# Side-chain recognition in a minibinder against a ribosomal protein acetyltransferase

The target was [ribosomal protein bS18]-alanine N-acetyltransferase from Pseudomonadota.

Target sequence: MRIRPSSSDDLATILIIESLTNKIPWTEQQFLSSAEVGHHSVVIEEKEGVVGFAIYSPIVPESHLLNIAITPSNQGRGLGRQLLQKVILQNQLLGVKSLTLEVRVSNNSAISLYESEGFLKDAIRPDYYSGVVREDALLMSLLIK

Starting binder: MKKRKNEKAFATLRQFRRVFKRQKKKGASKEELKQIFLQFLNLVEKAIKNFNPKDLIELFKIFFEVLR

Backbone model:
Amino acid sequence: MRIRPSSSDDLATILIIESLTNKIPWTEQQFLSSAEVGHHSVVIEEKEGVVGFAIYSPIVPESHLLNIAITPSNQGRGLGRQLLQKVILQNQLLGVKSLTLEVRVSNNSAISLYESEGFLKDAIRPDYYSGVVREDALLMSLLIK
Amino acid sequence: MKKRKNEKAFATLRQFRRVFKRQKKKGASKEELKQIFLQFLNLVEKAIKNFNPKDLIELFKIFFEVLR
């Protein structure tokens, strides 16, 4: 297992992972726009290749976790936690004091993971997620020492 | 088409506005607020060439807020 900065060569795999894990996947243009803006992007590799990614946007002393995903076949193995822990460490090294995210209120497994890493529930944003099933977002934040 | 091209730049602009407002309310110094603005400019540096006049007006509004 290895976590490294993404490169342009990773985009095809990231798109596949995104399509398998997000109800409303980011488009290729959204990933390209994210890279052009200079958002931070990391991938997690196993023996078979890239199996997950995370994208975050630090504006010190704050940061926002924009997207994080692990392929379904590799979920439940602690890889999501390891990837999240790396994102937290990278933000800590940058001097970030607060890392925020949004999550569907129904995504209990993700919420449990975030709480286990010290994230606290901040607020509910009504109807934040669009699509076939409209859903509220839970805002969460982590205070980083 | 153009809206999709700028989507993440607009998202980053909104993030900057929230960060700037929050830190200002917490009593951040003029220098700290300037550093937040410079970080934002560095993030959107390459995306600025794709901004339409509406995007640029938004950036000017934020620039003037930083100076105030």

All structures and effects reported here were predicted by computation, not measured.

## Trial 1: Q39M and K46D

Introducing Q39M and K46D lowered predicted binding sharply, leaving no reliable pose. In the binder's second helix, Q39 had rested against target I59 and V60 and hydrogen-bonded to the V60 backbone, while K46 had grazed target E36. Methionine lacks glutamine's amide, and aspartate could repel E36, so either edit may have been responsible. The starting design remained the reference.

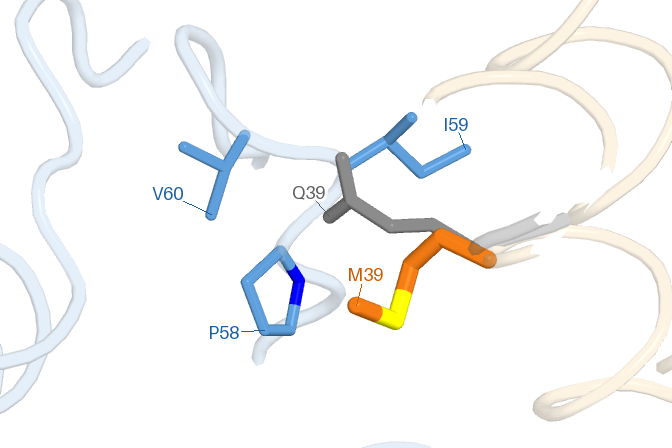
Q39M laid onto the earlier pose near target P58, I59 and V60, with the old side chain gray, the new one orange and target residues blue. Throughout, dashed lines are the polar contacts of just the one model drawn; the text follows the consensus of the predictions, so the two can differ.

## Trial 2: K46R

The model indicated that K46R left the interface about as strong as before, and the edit was not kept. Arginine preserved the positive charge but only brushed target A35 and E36, much as lysine had brushed E36.

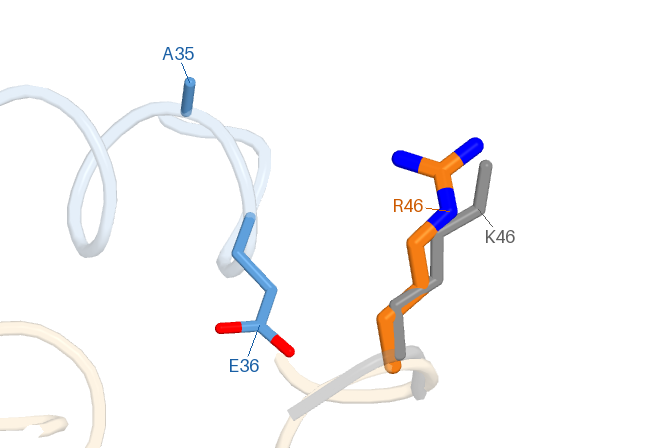
K46R beside target A35 and E36.

## Trial 3: I36Y

For I36Y, predicted binding went down. Binder I36, in the second helix, had packed against P61 in a target loop, whereas tyrosine hydrogen-bonded to the V60 backbone. Binder K5, K46 and K49 gained contacts, but R22 lost its packing on target E62, and Q23 and N50 lost hydrogen bonds. The larger ring may have shifted the binder's seating.

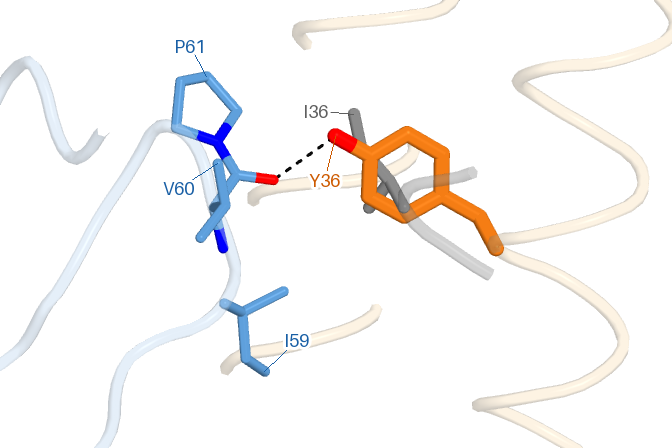
I36Y beside target I59, V60 and P61.

## Trial 4: E45D

With E45D, the binder was expected to bind more tightly than the reference. Neither side chain at this second-helix position touched the target consistently, so the contacts did not explain the gain. This variant became the reference.

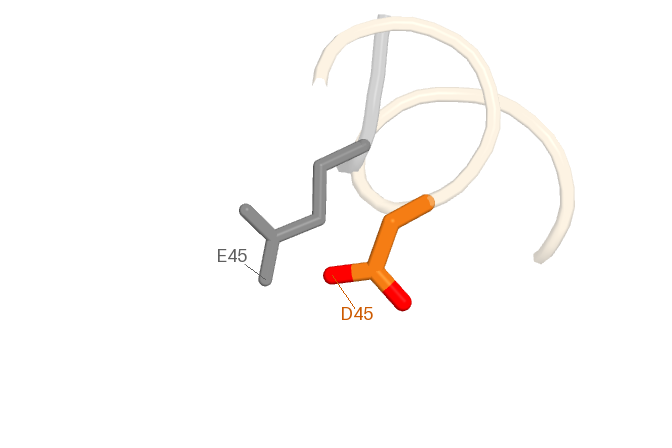
E45D, with no target residue close enough to draw.

## Trial 5: K46L

Introducing K46L reduced predicted binding. Lysine had lightly touched target E36, V37 and G38, while leucine made no lasting contact. A long, positive side chain probably suited the surroundings of acidic E36 better.

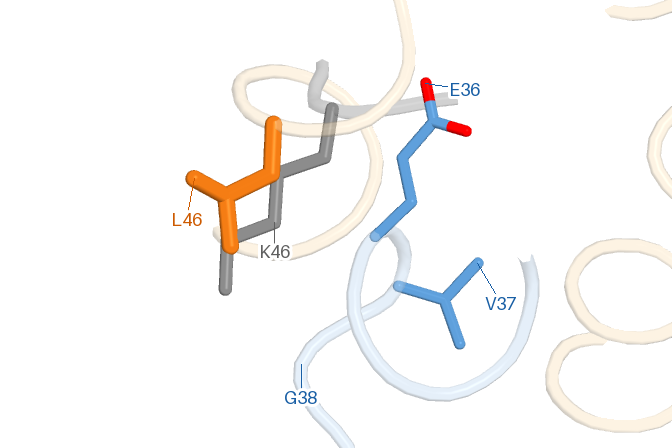
K46L near target E36, V37 and G38.

## Trial 6: I57E

In the model, I57E left the interface essentially intact. This position, in the binder's third helix, had no stable target contact as either isoleucine or glutamate, which may explain its tolerance of a new charge. The reference stood.

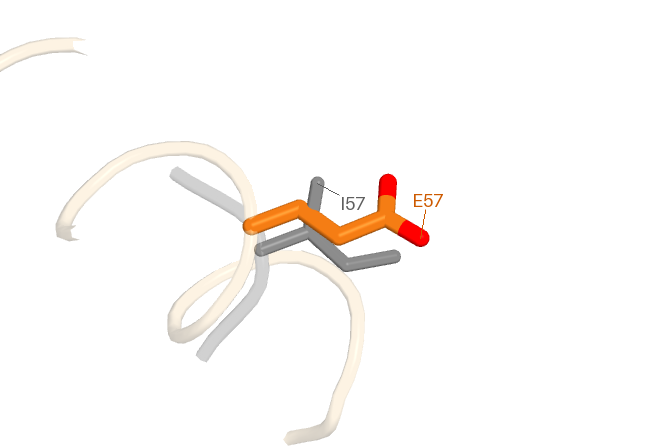
I57E, with no target residue within drawing range.

## Trial 7: T12Q

For T12Q, computed binding fell. Threonine, in the binder's first helix, had hydrogen-bonded to target H39. The longer glutamine instead bonded to target S57 and packed against V37, which binder K8 now also touched. These additions apparently did not replace what the compact threonine had provided.

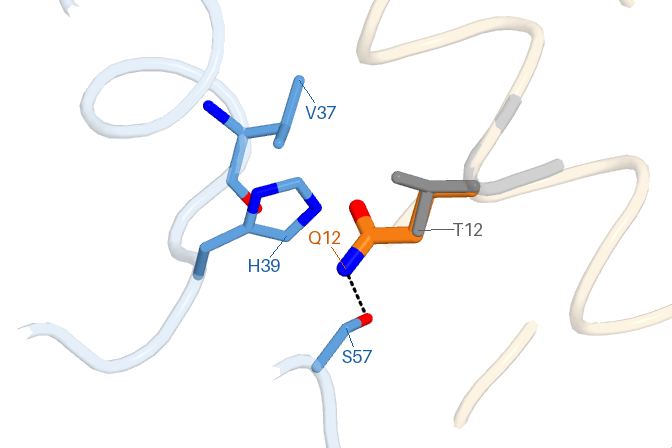
T12Q among target V37, H39 and S57.

## Trial 8: A9I and N50F

With A9I and N50F, the binder was expected to bind less tightly. In the first helix, isoleucine packed against target V37, which alanine had scarcely reached. At binder loop position 50, phenylalanine lay against target E36, replacing asparagine's hydrogen bond. Either bulkier residue may have fitted poorly, but their effects were not separated.

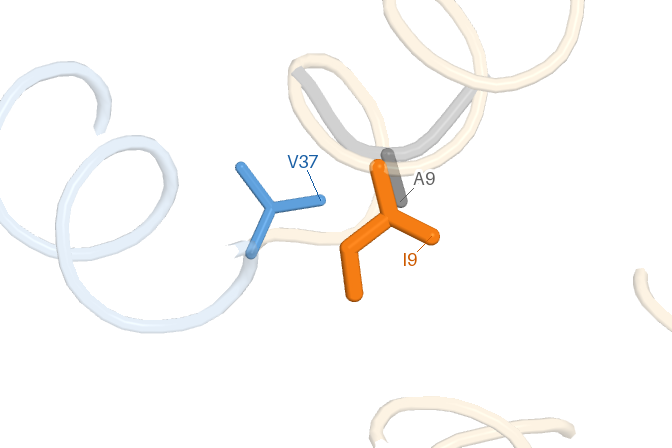
A9I beside target V37.

## Trial 9: L43F

Introducing L43F left predicted binding about level, and the edit was not retained. Both hydrophobic side chains packed from the second helix against target V37. Binder K49 gained a salt bridge to target E36, perhaps offsetting the loss of N50's hydrogen bond there and of R22's packing on target E62.

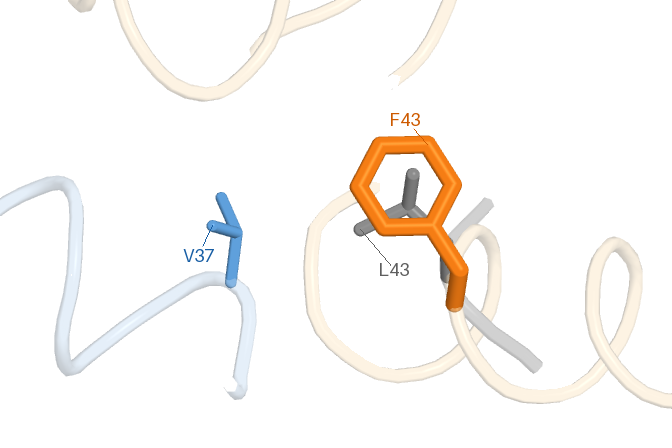
L43F beside target V37.

## Trial 10: Q23L

The model indicated that Q23L weakened the interface. Leucine kept this first-helix position against target P61 but could not reproduce glutamine's hydrogen bond to E62. Binder I36 also lost its packing on P61, and Q39 its contacts with target I59 and the V60 backbone. The amide may therefore have helped seat both helices.

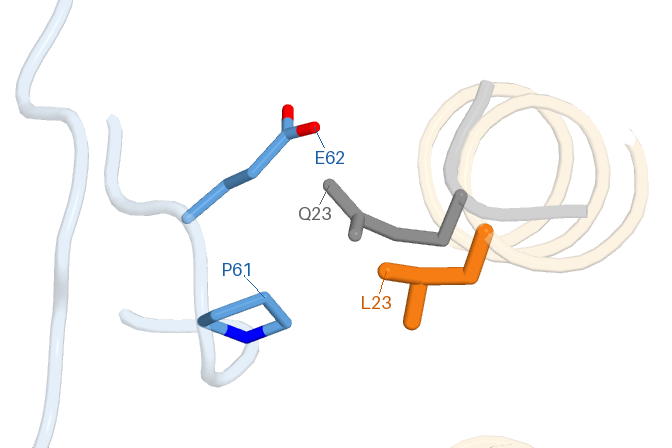
Q23L beside target P61 and E62.

## Trial 11: Q15E and Q39T

For Q15E with Q39T, predicted binding dropped steeply, and no dependable pose emerged. Binder Q15, in the first helix, had packed against target I59 and hydrogen-bonded to both the side chain and backbone of S57. Charged glutamate lacks the amide's donor group, while threonine at binder position 39 may have been too short to reach the target's V60 backbone. Neither edit was tested alone.

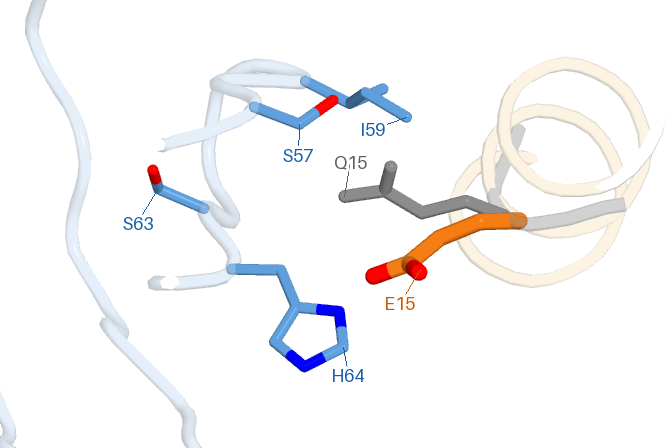
Q15E near target S57, I59, S63 and H64.

## Trial 12: Q15L and V19K

With Q15L and V19K, the binder was expected to bind far less tightly and could not be placed reliably. Leucine could not supply Q15's hydrogen bonds to target S57. One helical turn along, lysine put a charge where binder V19 had packed against target I59 and E62. Either change could have disrupted recognition of this strand region.

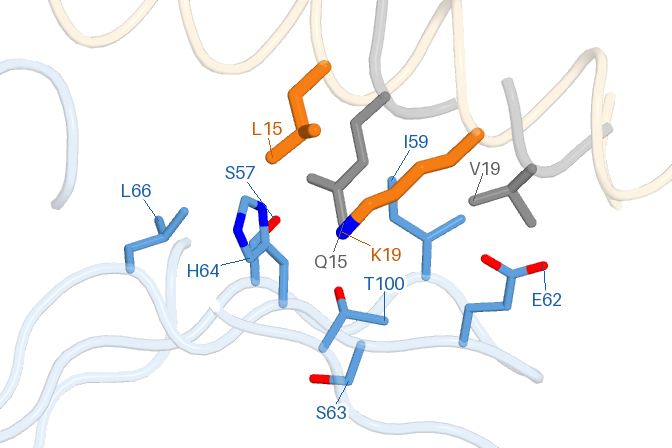
Q15L and V19K laid onto the earlier pose near target S57, I59, E62, S63, H64, L66 and T100.

## Trial 13: R4K and V19E

Introducing R4K and V19E greatly lowered predicted binding, again without a trustworthy pose. Binder R4, in a loop, had only skimmed target T27, and lysine conserved its charge. V19E was the likelier cause, though unproven, since it placed a carboxylate by the target's hydrophobic I59 and acidic E62.

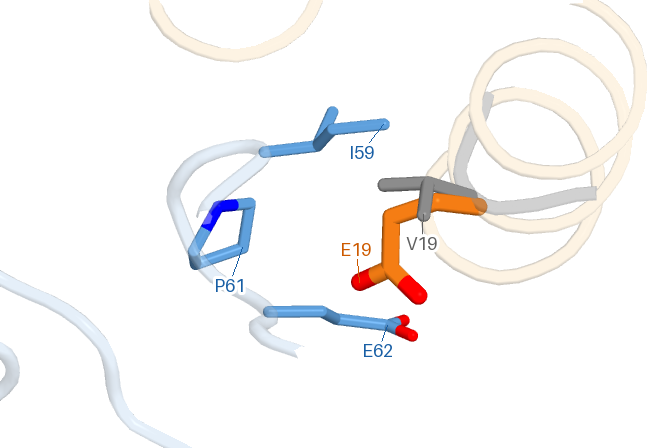
V19E laid onto the earlier pose near target I59, P61 and E62.

## Trial 14: K46R and N50L

In the model, K46R and N50L together strengthened the interface. Where lysine had made only glancing contacts, arginine hydrogen-bonded to the backbone of target A35 and E36, a natural role for its guanidinium group. Leucine exchanged asparagine's hydrogen bond to E36 for packing against that residue. K46R alone had been neutral, but before E45D was present, so the gain could not be assigned to one edit. Both were carried into the new reference.

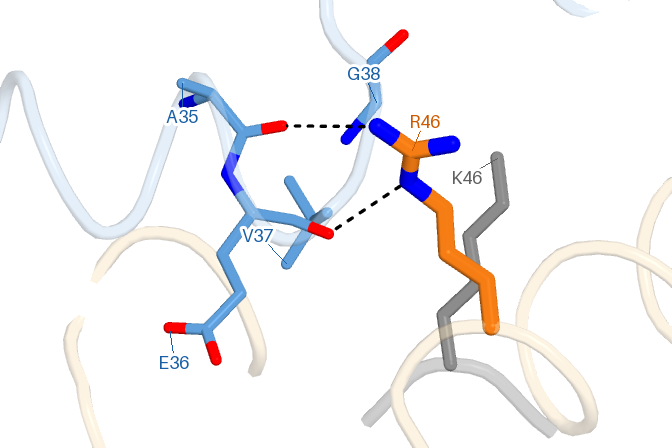
K46R beside target A35, E36, V37 and G38.

## Trial 15: T12N and R46Y

For T12N with R46Y, computed binding fell markedly. Asparagine kept the hydrogen bond to target H39 and added packing on V37. Tyrosine lay against target E36 but lacked arginine's charge and its bonds to the backbone. Binder E7 and K8 gained packing, while L43 lost its contact with V37. Losing arginine plausibly mattered, although T12N may also have contributed.

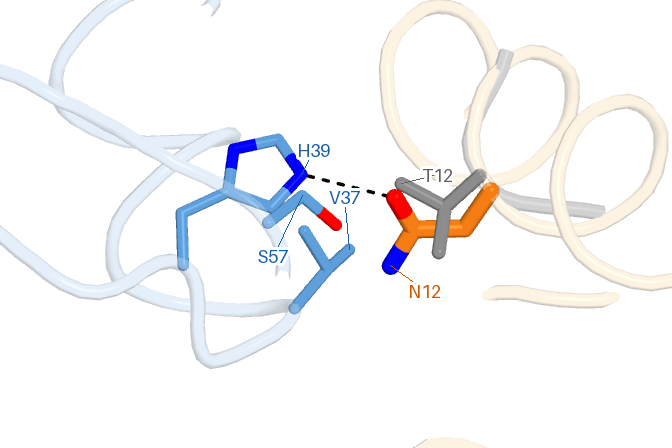
T12N among target V37, H39 and S57.

## Trial 16: K8R and A47H

With K8R and A47H, the binder was expected to bind about as tightly as the reference. In the first helix, arginine retained lysine's packing on target W26, Q30, S33 and S34, reached H39 and hydrogen-bonded to S34. In the binder loop, histidine bonded to the backbone of target E36, which alanine had hardly touched. The extra contacts brought no clear advantage, and neither edit was kept.

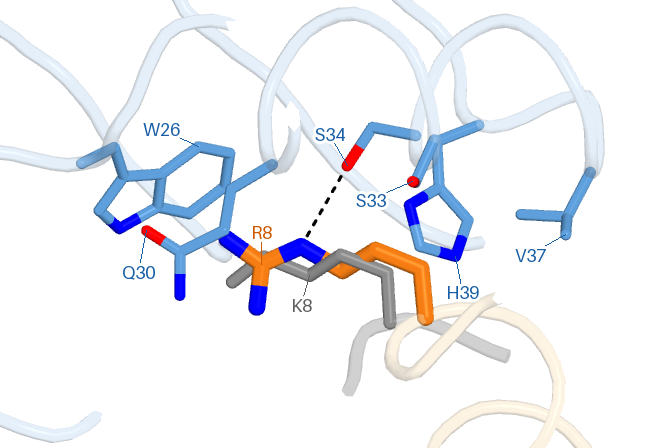
K8R among target W26, Q30, S33, S34, V37 and H39.

## What the target asked of a binder

The best design came from trial 14. It carried E45D, K46R and N50L, had a confidently modelled interface, and was predicted to bind better than the starting design.

Final binder: MKKRKNEKAFATLRQFRRVFKRQKKKGASKEELKQIFLQFLNLVDRAIKLFNPKDLIELFKIFFEVLR

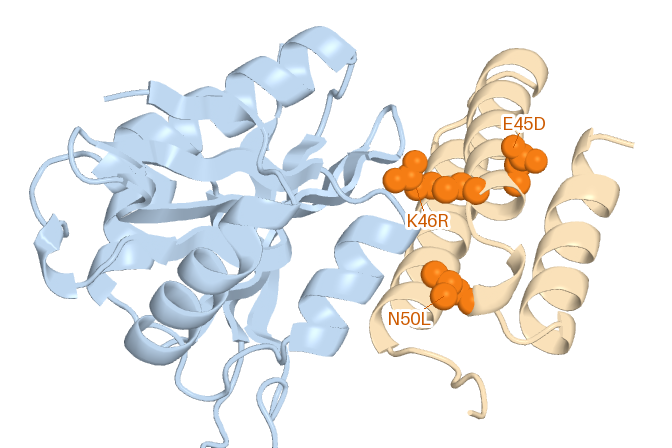
The final complex, with the target pale blue, the binder pale orange and side chains differing from the start as orange spheres.

Along target S57 to E62, the predictions favored amides amid hydrophobic packing. Binder Q15, Q23 and Q39 hydrogen-bonded to S57, E62 and the V60 backbone, respectively. Binder F16 and V19 covered I59, I36 met P61, and R22 formed a salt bridge with E62.

Along target W26 to H39, they favored a long, basic residue at binder position 8, a small threonine at 12 and leucine or phenylalanine at 43, with binder E7 bonding to target Q30. Near target E36, the preferred combination was R46 with L50. Aspartate at binder position 45 helped for reasons that remained unclear.

The predictions argued against leucine at binder positions 23 or 46, tyrosine at 36 and glutamine at 12. On the evidence of paired edits only, they also discouraged replacing Q15 or Q39, placing a charge at 19, or putting aspartate or tyrosine at 46.